# Redesigning a minibinder against ribosomal protein uL22

The target was large ribosomal subunit protein uL22 from *Trichlorobacter lovleyi*.

Target sequence: MESSAKLSLARLSPRKTRTVADLVRGKGIQQALNTLSFLPNPSAQILLKLLKSAVANAEQKGVNDIDKLFVKTIFVDGGAVLKRFVPRAMGRASKIRKPTSHISVVLSDTKTR

Starting binder sequence: GYRFDVRAYDIDEYDDYGDYVVFLEIFYVDEDGRRHKIPVELRNRDSITVRELRVTIRIYDLNEDFVIILVIEDD

Here is the predicted structure of the unmutated complex.
């Protein structure tokens, strides 16, 4: 049983967010949630929201034991910078360009035991 | 399952109600190796099912800052 979720268009540094993702890759879900909950940085708090949503999804799919869930996959990708052209009197060609992060997670309860 | 990807590229405020819409593209490769792109506009809590992929895409949390998308695969 697997639960997949993505968090997209987050205004986060992909590099810093990957560092936080590395802290939870392969860990049981309870340990991952605890780890993230004690980190004050924005990347950790966003990842916490994402993991909680993936757990909720797993619960809706009828997972028997949440304690068996672990972070099978977590991947951070750098998003394209979206440009929105808004013609203004000052001649600005685009809104503020911002780097985005896209975070993918897969939770699983399948193990070799 | 076939290879597929979901890319969110914009969030905009839904008109007179102050809600948000997310603009997505669903990319996949069919059995013949042909590439497909499906543009979709979804609101918070909406879902769309791509029957050929046996995948449901659900918008879990959509706000001005980000979108959380659940990917629900059948079989």
């Amino acid at each position: 049983m697997e639960s997949s979720a993505k968090l997209s268009l987050a205004r986060l540094s992909p590099r810093k967010t990957r560092t936080v993702a590395d802290l939870v890759r392969g860990k049981g879900i309870q340990q991952a949630l605890n780890t993230l909950s004690f980190l004050p940085n924005p990347s950790a708090q966003i990842l916490l929201k994402l993991l909680k949503s993936a757990v909720a999804n797993a619960e809706q799919k009828g997972v028997n034991d949440i304690d068996k869930l672990f972070v099978k996959t977590i991947f951070v990708d750098g998003g394209a910078v979206l440009k929105r052209f808004v013609p203004r009197a000052m001649g600005r060609a685009s809104k503020i360009r911002k780097p985005t992060s896209h975070i993918s997670v897969v939770l699983s309860d399948t193990k070799t035991r | 399952g076939y290879r597929f990807d979901v890319r969110a590229y914009d969030i905009d405020e839904y008109d007179d109600y102050g809600d948000y819409v997310v603009f997505l593209e669903i990319f996949y490769v069919d059995e013949d190796g042909r590439r497909h792109k499906i543009p979709v506009e979804l609101r918070n809590r909406d879902s769309i099912t791509v029957r050929e992929l046996r995948v449901t895409i659900r918008i879990y949390d959509l706000n001005e800052d980000f979108v959380i998308i659940l990917v629900i695969e059948d079989d």

All structures and outcomes below were predicted by a structural model, and none was verified by measurement.

## Round 1: A8L, Y9R, V67M and I72T

This variant was predicted to bind worse than the starting design, which remained the parent sequence. Originally, binder Ala8 rested against target Leu9, and binder Val67 made a backbone hydrogen bond with target Ser8. The variant docked differently, pairing its Leu8 and Met67 with the backbones of target Val81 and Ile96, respectively. Binder Arg9 landed near target Arg18, a potentially repulsive pairing, but no single substitution could be blamed.

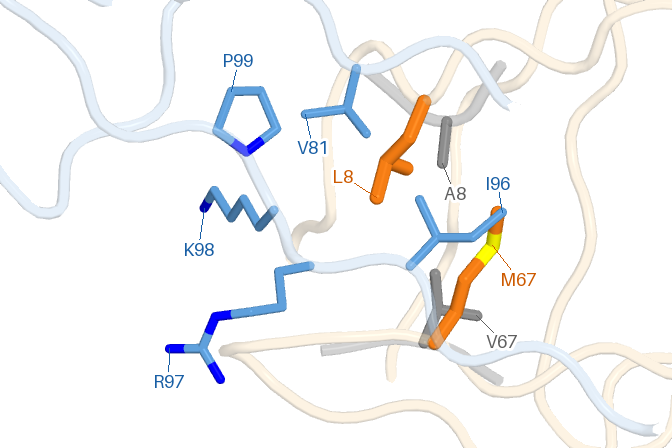
A8L and V67M near target Val81, Ile96 and Pro99, with the old binder overlaid on the new pose (old side chains gray, new ones orange, target residues blue). Dashes in these pictures mark polar contacts in a single prediction; the discussion ignores those that don't recur across predictions.

## Round 2: F66Y

Our model suggested that F66Y did not appreciably affect recognition of the target. Binder Phe66, in strand 6, lay against target Leu7, Ala10, Ile46 and Lys49, and tyrosine kept all but the lysine contact. The shared aromatic ring probably sufficed to cover this largely nonpolar patch. The parent sequence was retained.

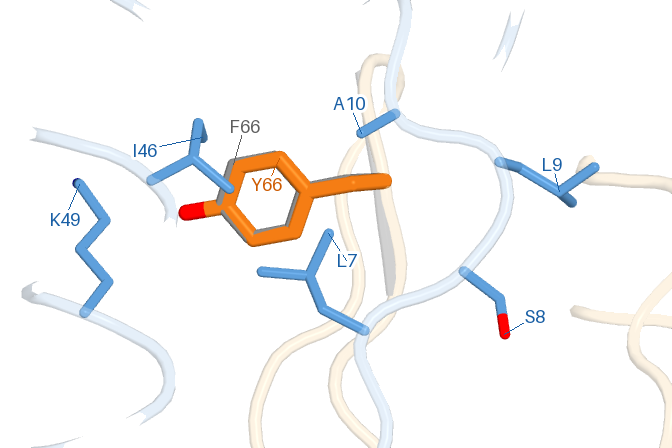
F66Y beside target Leu7, Ala10, Ile46 and Lys49.

## Round 3: L70V

Basically, L70V pushed predicted binding downward, and it was dropped. Both leucine and valine at this strand 6 position touched target Asn57, so the contacts alone did not explain the loss. The shorter valine may have fitted less snugly against the target helix.

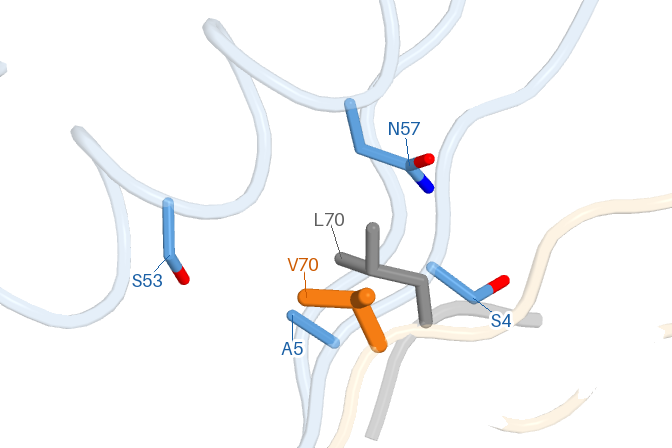
L70V with target Ser4, Ala5, Ser53 and Asn57.

## Round 4: A8L, D12W, Y60N and D65V

Relative to the parent sequence, these substitutions gave a far poorer predicted binder and were discarded. The model could no longer place the binder reliably. Previously, binder Ala8 had contacted target Leu9 and binder Tyr60 had leaned on target Ser53, while the two aspartates made little contact. Crowding at position 8 or losing the ring at position 60 could have contributed.

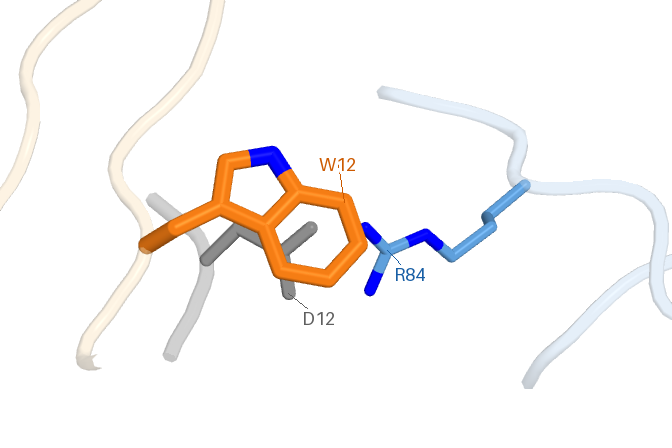
D12W near target Arg84, with the variant overlaid on the earlier pose.

## Round 5: I69Y

The I69Y variant was computed to bind far worse and was rejected. Binder Ile69, in strand 6, had formed a backbone hydrogen bond with target Lys6, whereas the variant had no dependable binding arrangement. Tyrosine offers the same backbone groups, so its bulky ring perhaps disturbed the packing that kept the strands aligned.

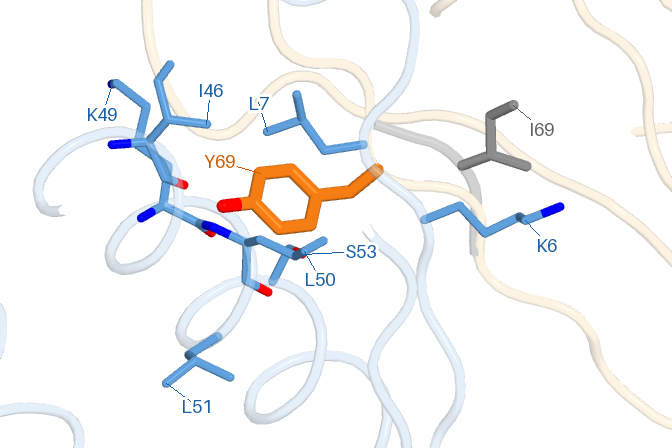
I69Y overlaid on the earlier pose, near target Lys6, Leu7 and Leu50.

## Round 6: D12L, Y60L, V71S and E73L

Our model suggested that this set severely hindered recognition, so the parent sequence stood. Binder Tyr60 had touched target Ser53, and binder Val71 had paired with the backbone of target Ser4; the two acidic residues were peripheral. No convincing complex emerged afterward. Serine favors strands less than valine does, making V71S one plausible but unisolated cause.

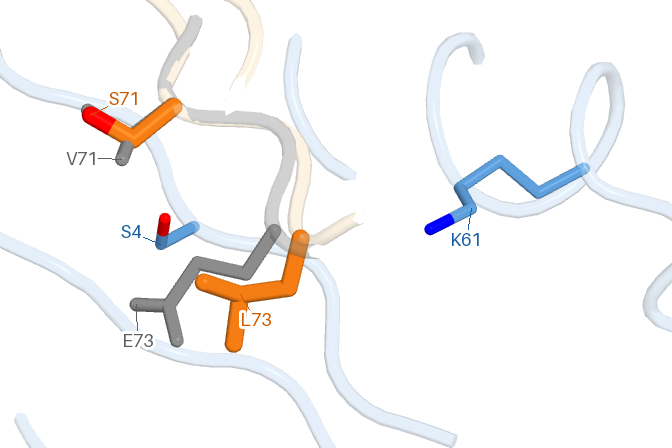
V71S and E73L with target Ser4 and Lys61.

## Round 7: L70K

L70K pushed modelled binding sharply downward and was not kept. Binder Leu70 had sat against target Asn57, but with lysine the docking became uncertain. Together with L70V, this suggested that the site preferred a nonpolar side chain with leucine's reach, and that partly burying a charge there was costly.

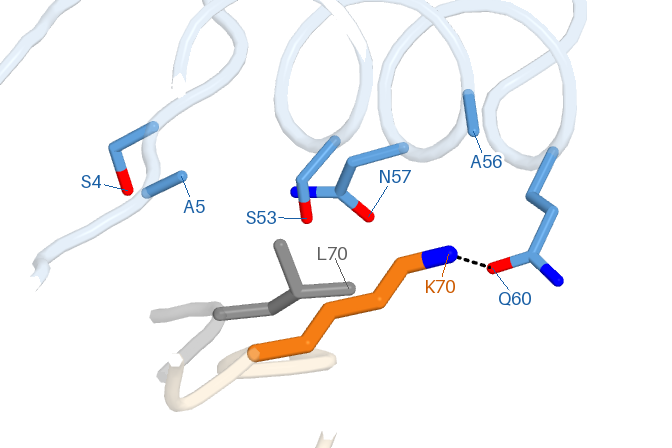
L70K beside target Ser53, Ala56, Asn57 and Gln60.

## Round 8: V22A, F27I, K37R and R58P

Compared with the parent sequence, this combination made a much poorer binder in the model and was abandoned. Of the original residues, only binder Arg58 even grazed the target, at Gln60, yet the variant could not be docked with confidence. The damage may have been to the binder's fold: proline, for example, lacks the backbone hydrogen used in strand pairing.

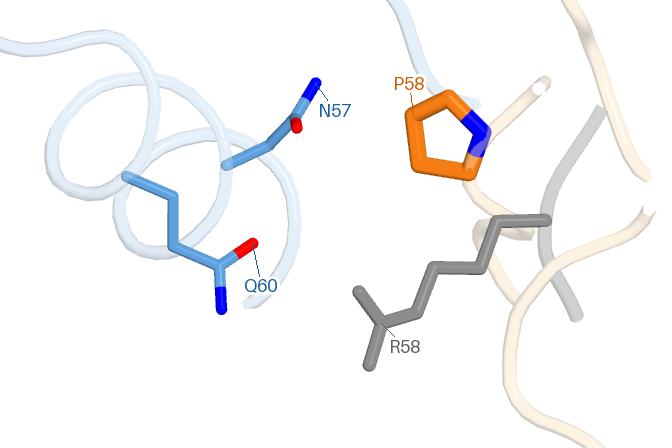
R58P near target Asn57 and Gln60, with the variant superimposed on the earlier pose.

## Round 9: V71I

The V71I variant was predicted to bind the target better, and it became the parent sequence. Binder Ile71 preserved valine's backbone hydrogen bond with target Ser4 and added packing against target Ser4 and Lys6. Isoleucine has the same strand-favoring branch as valine plus one more carbon, which apparently let it reach across to the neighboring target strand.

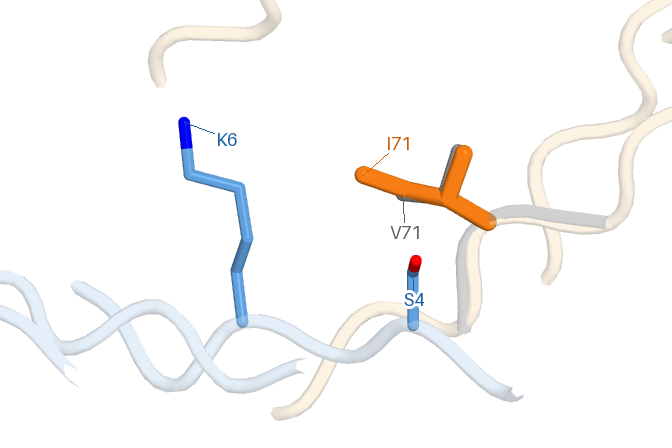
V71I alongside target Ser4 and Lys6.

## Round 10: Y9L

Our model suggested that Y9L left recognition about the same, and it was not adopted. Binder Tyr9, in strand 1, only brushed target Leu9, Val81, Leu82 and Lys83, and leucine kept just a glancing contact with target Leu9. The ring seemed to contribute little.

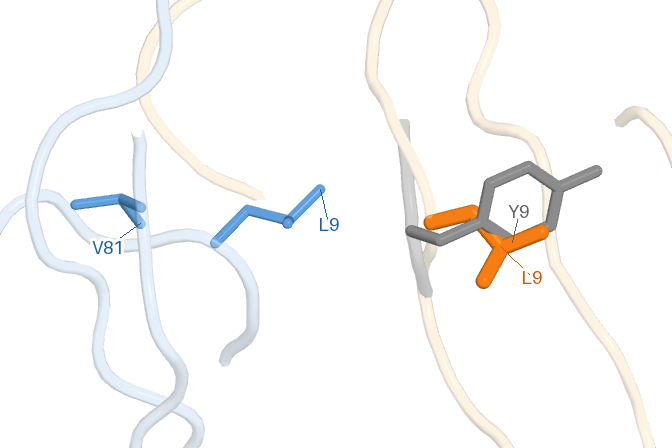
Y9L near target Leu9 and Val81.

## Round 11: I71T

Basically, I71T sent predicted binding steeply downward, so isoleucine stayed. Binder Ile71 had nestled against target Ser4 and Lys6, but threonine yielded no trustworthy complex. Threonine is branched like valine and isoleucine but carries a hydroxyl, implying that this position needed nonpolar character as well as shape.

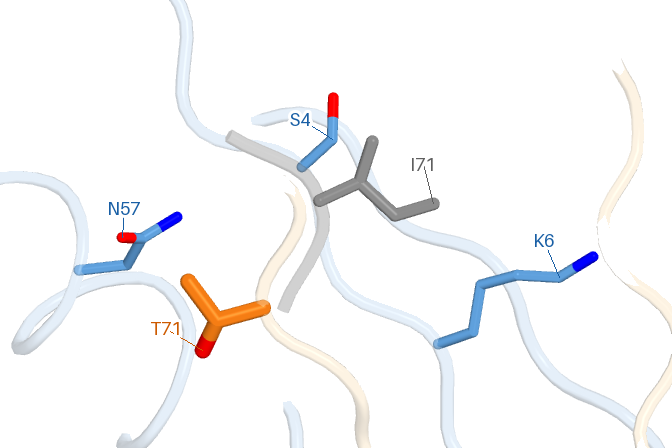
I71T overlaid on the earlier pose, with target Ser4, Lys6 and Asn57.

## Round 12: R3E, K37R, R58M and I71V

Relative to the parent sequence, these substitutions produced a poorer predicted binder and were set aside. Binder Val71 kept the backbone bond to target Ser4 but lost the packing on target Ser4 and Lys6. The other substituted positions had little or no target contact, so undoing V71I was the likeliest cause. New contacts from binder Ile68 to target Leu50 and binder Leu70 to target Ala5 did not compensate.

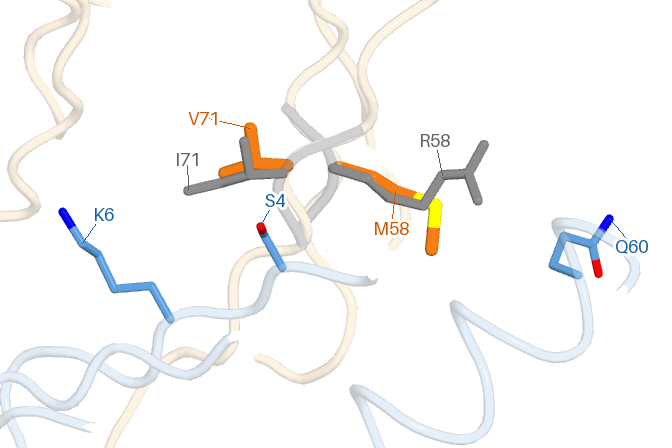
I71V and R58M with target Ser4, Lys6 and Gln60.

## Round 13: Y2H, D65E, F66S and I72V

This variant was computed to bind far worse and was discarded. Binder Phe66 had covered target Leu7 and Ile46, whereas serine reached only target Ala10. Contacts at the other substituted positions hardly changed, pointing to the lost ring without proving it responsible. The decline came despite gains elsewhere, including a salt bridge from binder Asp61 to target Lys49.

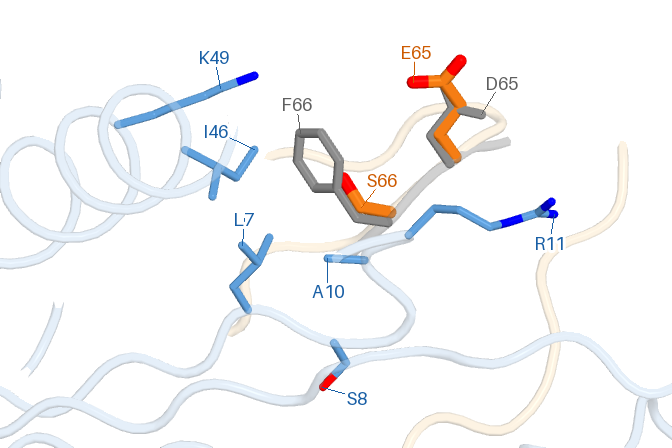
F66S and D65E near target Leu7, Ala10, Arg11 and Ile46.

## Round 14: I11L, D15G, V22A and D61E

Our model suggested that these substitutions enhanced recognition, and all four entered the parent sequence. Binder Asp61, in strand 5, had lacked a stable target contact in the parent, while the longer glutamate formed a salt bridge with target Lys49. Binder Leu11 touched target Leu9 as isoleucine had, and binder positions 15 and 22 stayed out of contact.

In strand 1, binder Arg7 gained a salt bridge with target Asp77, and binder Val6 traded its hydrogen bond to target Lys6 for packing. The added charge pairs plausibly helped, although no substitution was tested alone.

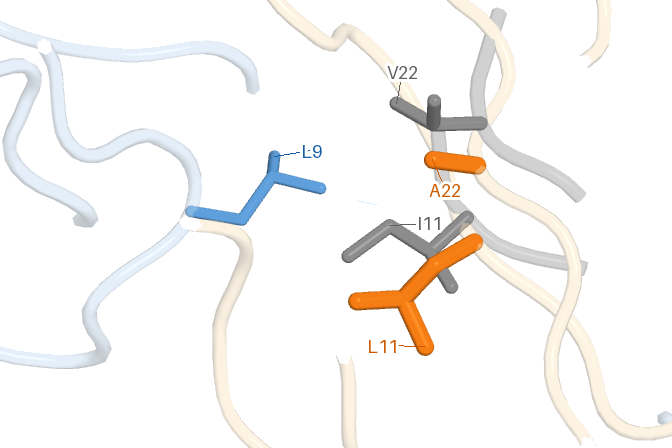
I11L and V22A, shown with target Leu9.

## Round 15: E73D

E73D moved predicted binding essentially nowhere, and glutamate was retained. Either acid at this strand 6 position only skimmed target Lys61, so shortening the side chain probably had little to disrupt.

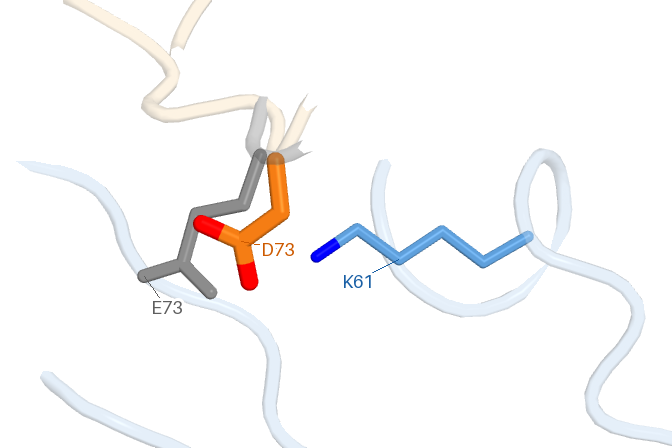
E73D near target Lys61.

## Round 16: F4H

Against the parent sequence, F4H made a far poorer modelled binder and was rejected. Binder Phe4, in strand 1, had no persistent target contact, yet histidine left the binder without a reliable placement. Interface contacts did not explain this; the more polar ring may have unsettled the binder's own packing.

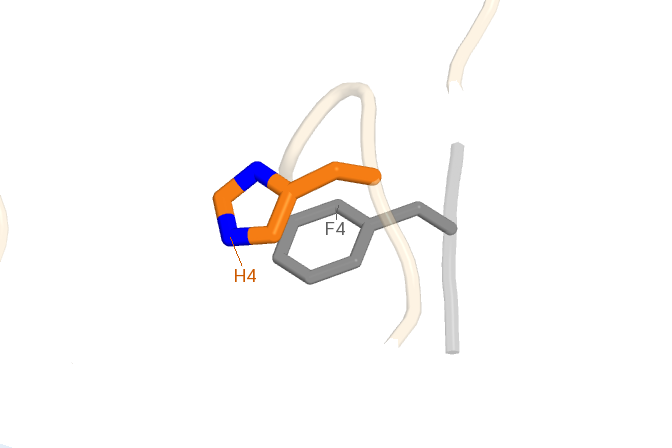
F4H, with no target residue close enough to be drawn.

## Round 17: A8Y, Y9L, E13Q and L70E

This variant was predicted to bind far worse and was not carried forward. Binder Ala8 had hydrogen-bonded through its backbone to target Ser8 and touched target Leu9, while binder Leu70 had met target Ser53 and Asn57. No credible docking remained. A charge at position 70 echoed L70K, though tyrosine could also have crowded position 8.

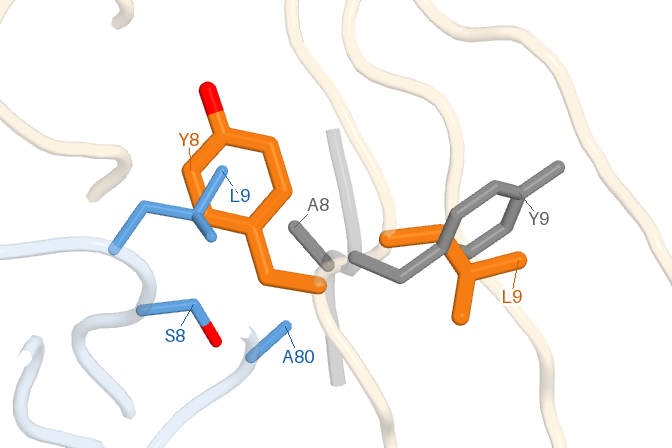
A8Y and Y9L overlaid on the earlier pose, near target Ser8, Leu9 and Ala80.

## Round 18: R3E

Our model suggested that R3E had little effect on recognition, and the parent sequence was unchanged. Neither residue at this binder loop position engaged the target consistently, which probably explained why reversing the charge was tolerated.

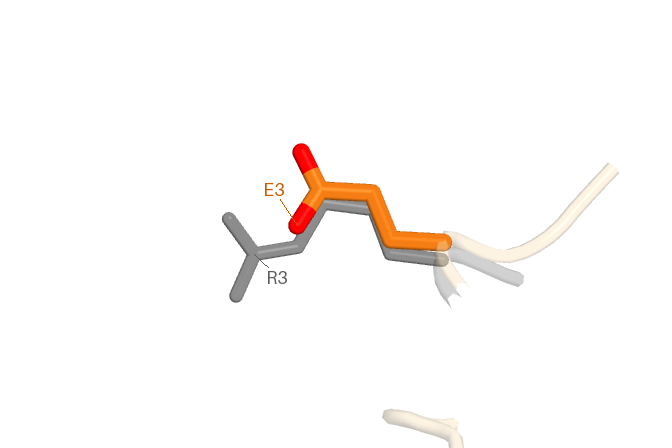
R3E, with no target residue near enough to appear.

## The final design

The best design came from round 14 and carried I11L, D15G, V22A, D61E and V71I. It was predicted to bind far better than the start, with a confidently modelled interface.

Final binder sequence: GYRFDVRAYDLDEYGDYGDYVAFLEIFYVDEDGRRHKIPVELRNRDSITVRELRVTIRIYELNEDFVIILIIEDD

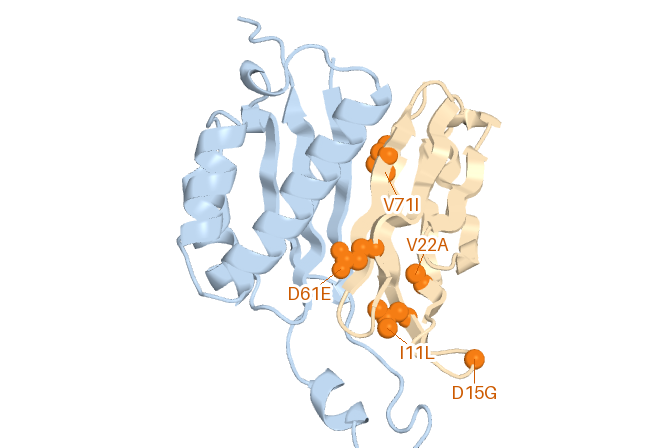
The whole final complex, with the target pale blue, the binder pale orange and side chains that differ from the start as orange spheres.

## What the predictions favored

The predictions favored a binder strand paired with the target's own: binder Val67, Ile69 and Ile71 made backbone hydrogen bonds with target Ser8, Lys6 and Ser4. Along that strand, the preferred side chains were an aromatic ring at position 66 for target Leu7 and Ile46, leucine at 70 for target Ser53 and Asn57, and isoleucine at 71. Binder Ile68, never varied, lay against target Leu7, Lys49 and Leu50.

Around this core, the best design placed binder Ala8 and Leu11 against target Leu9, and binder Tyr60 against target Ser53 and Ala56. Binder Asp5, Arg7 and Glu61 supplied opposite charges for target Lys6, Asp77 and Lys49, although their separate contributions were untested.

The predictions argued against a shorter or charged residue at binder position 70, a polar one at 71, a bulky ring at 69 and, less certainly, a small polar residue at 66. They also favored keeping binder Phe4, even though it made no lasting contact with the target.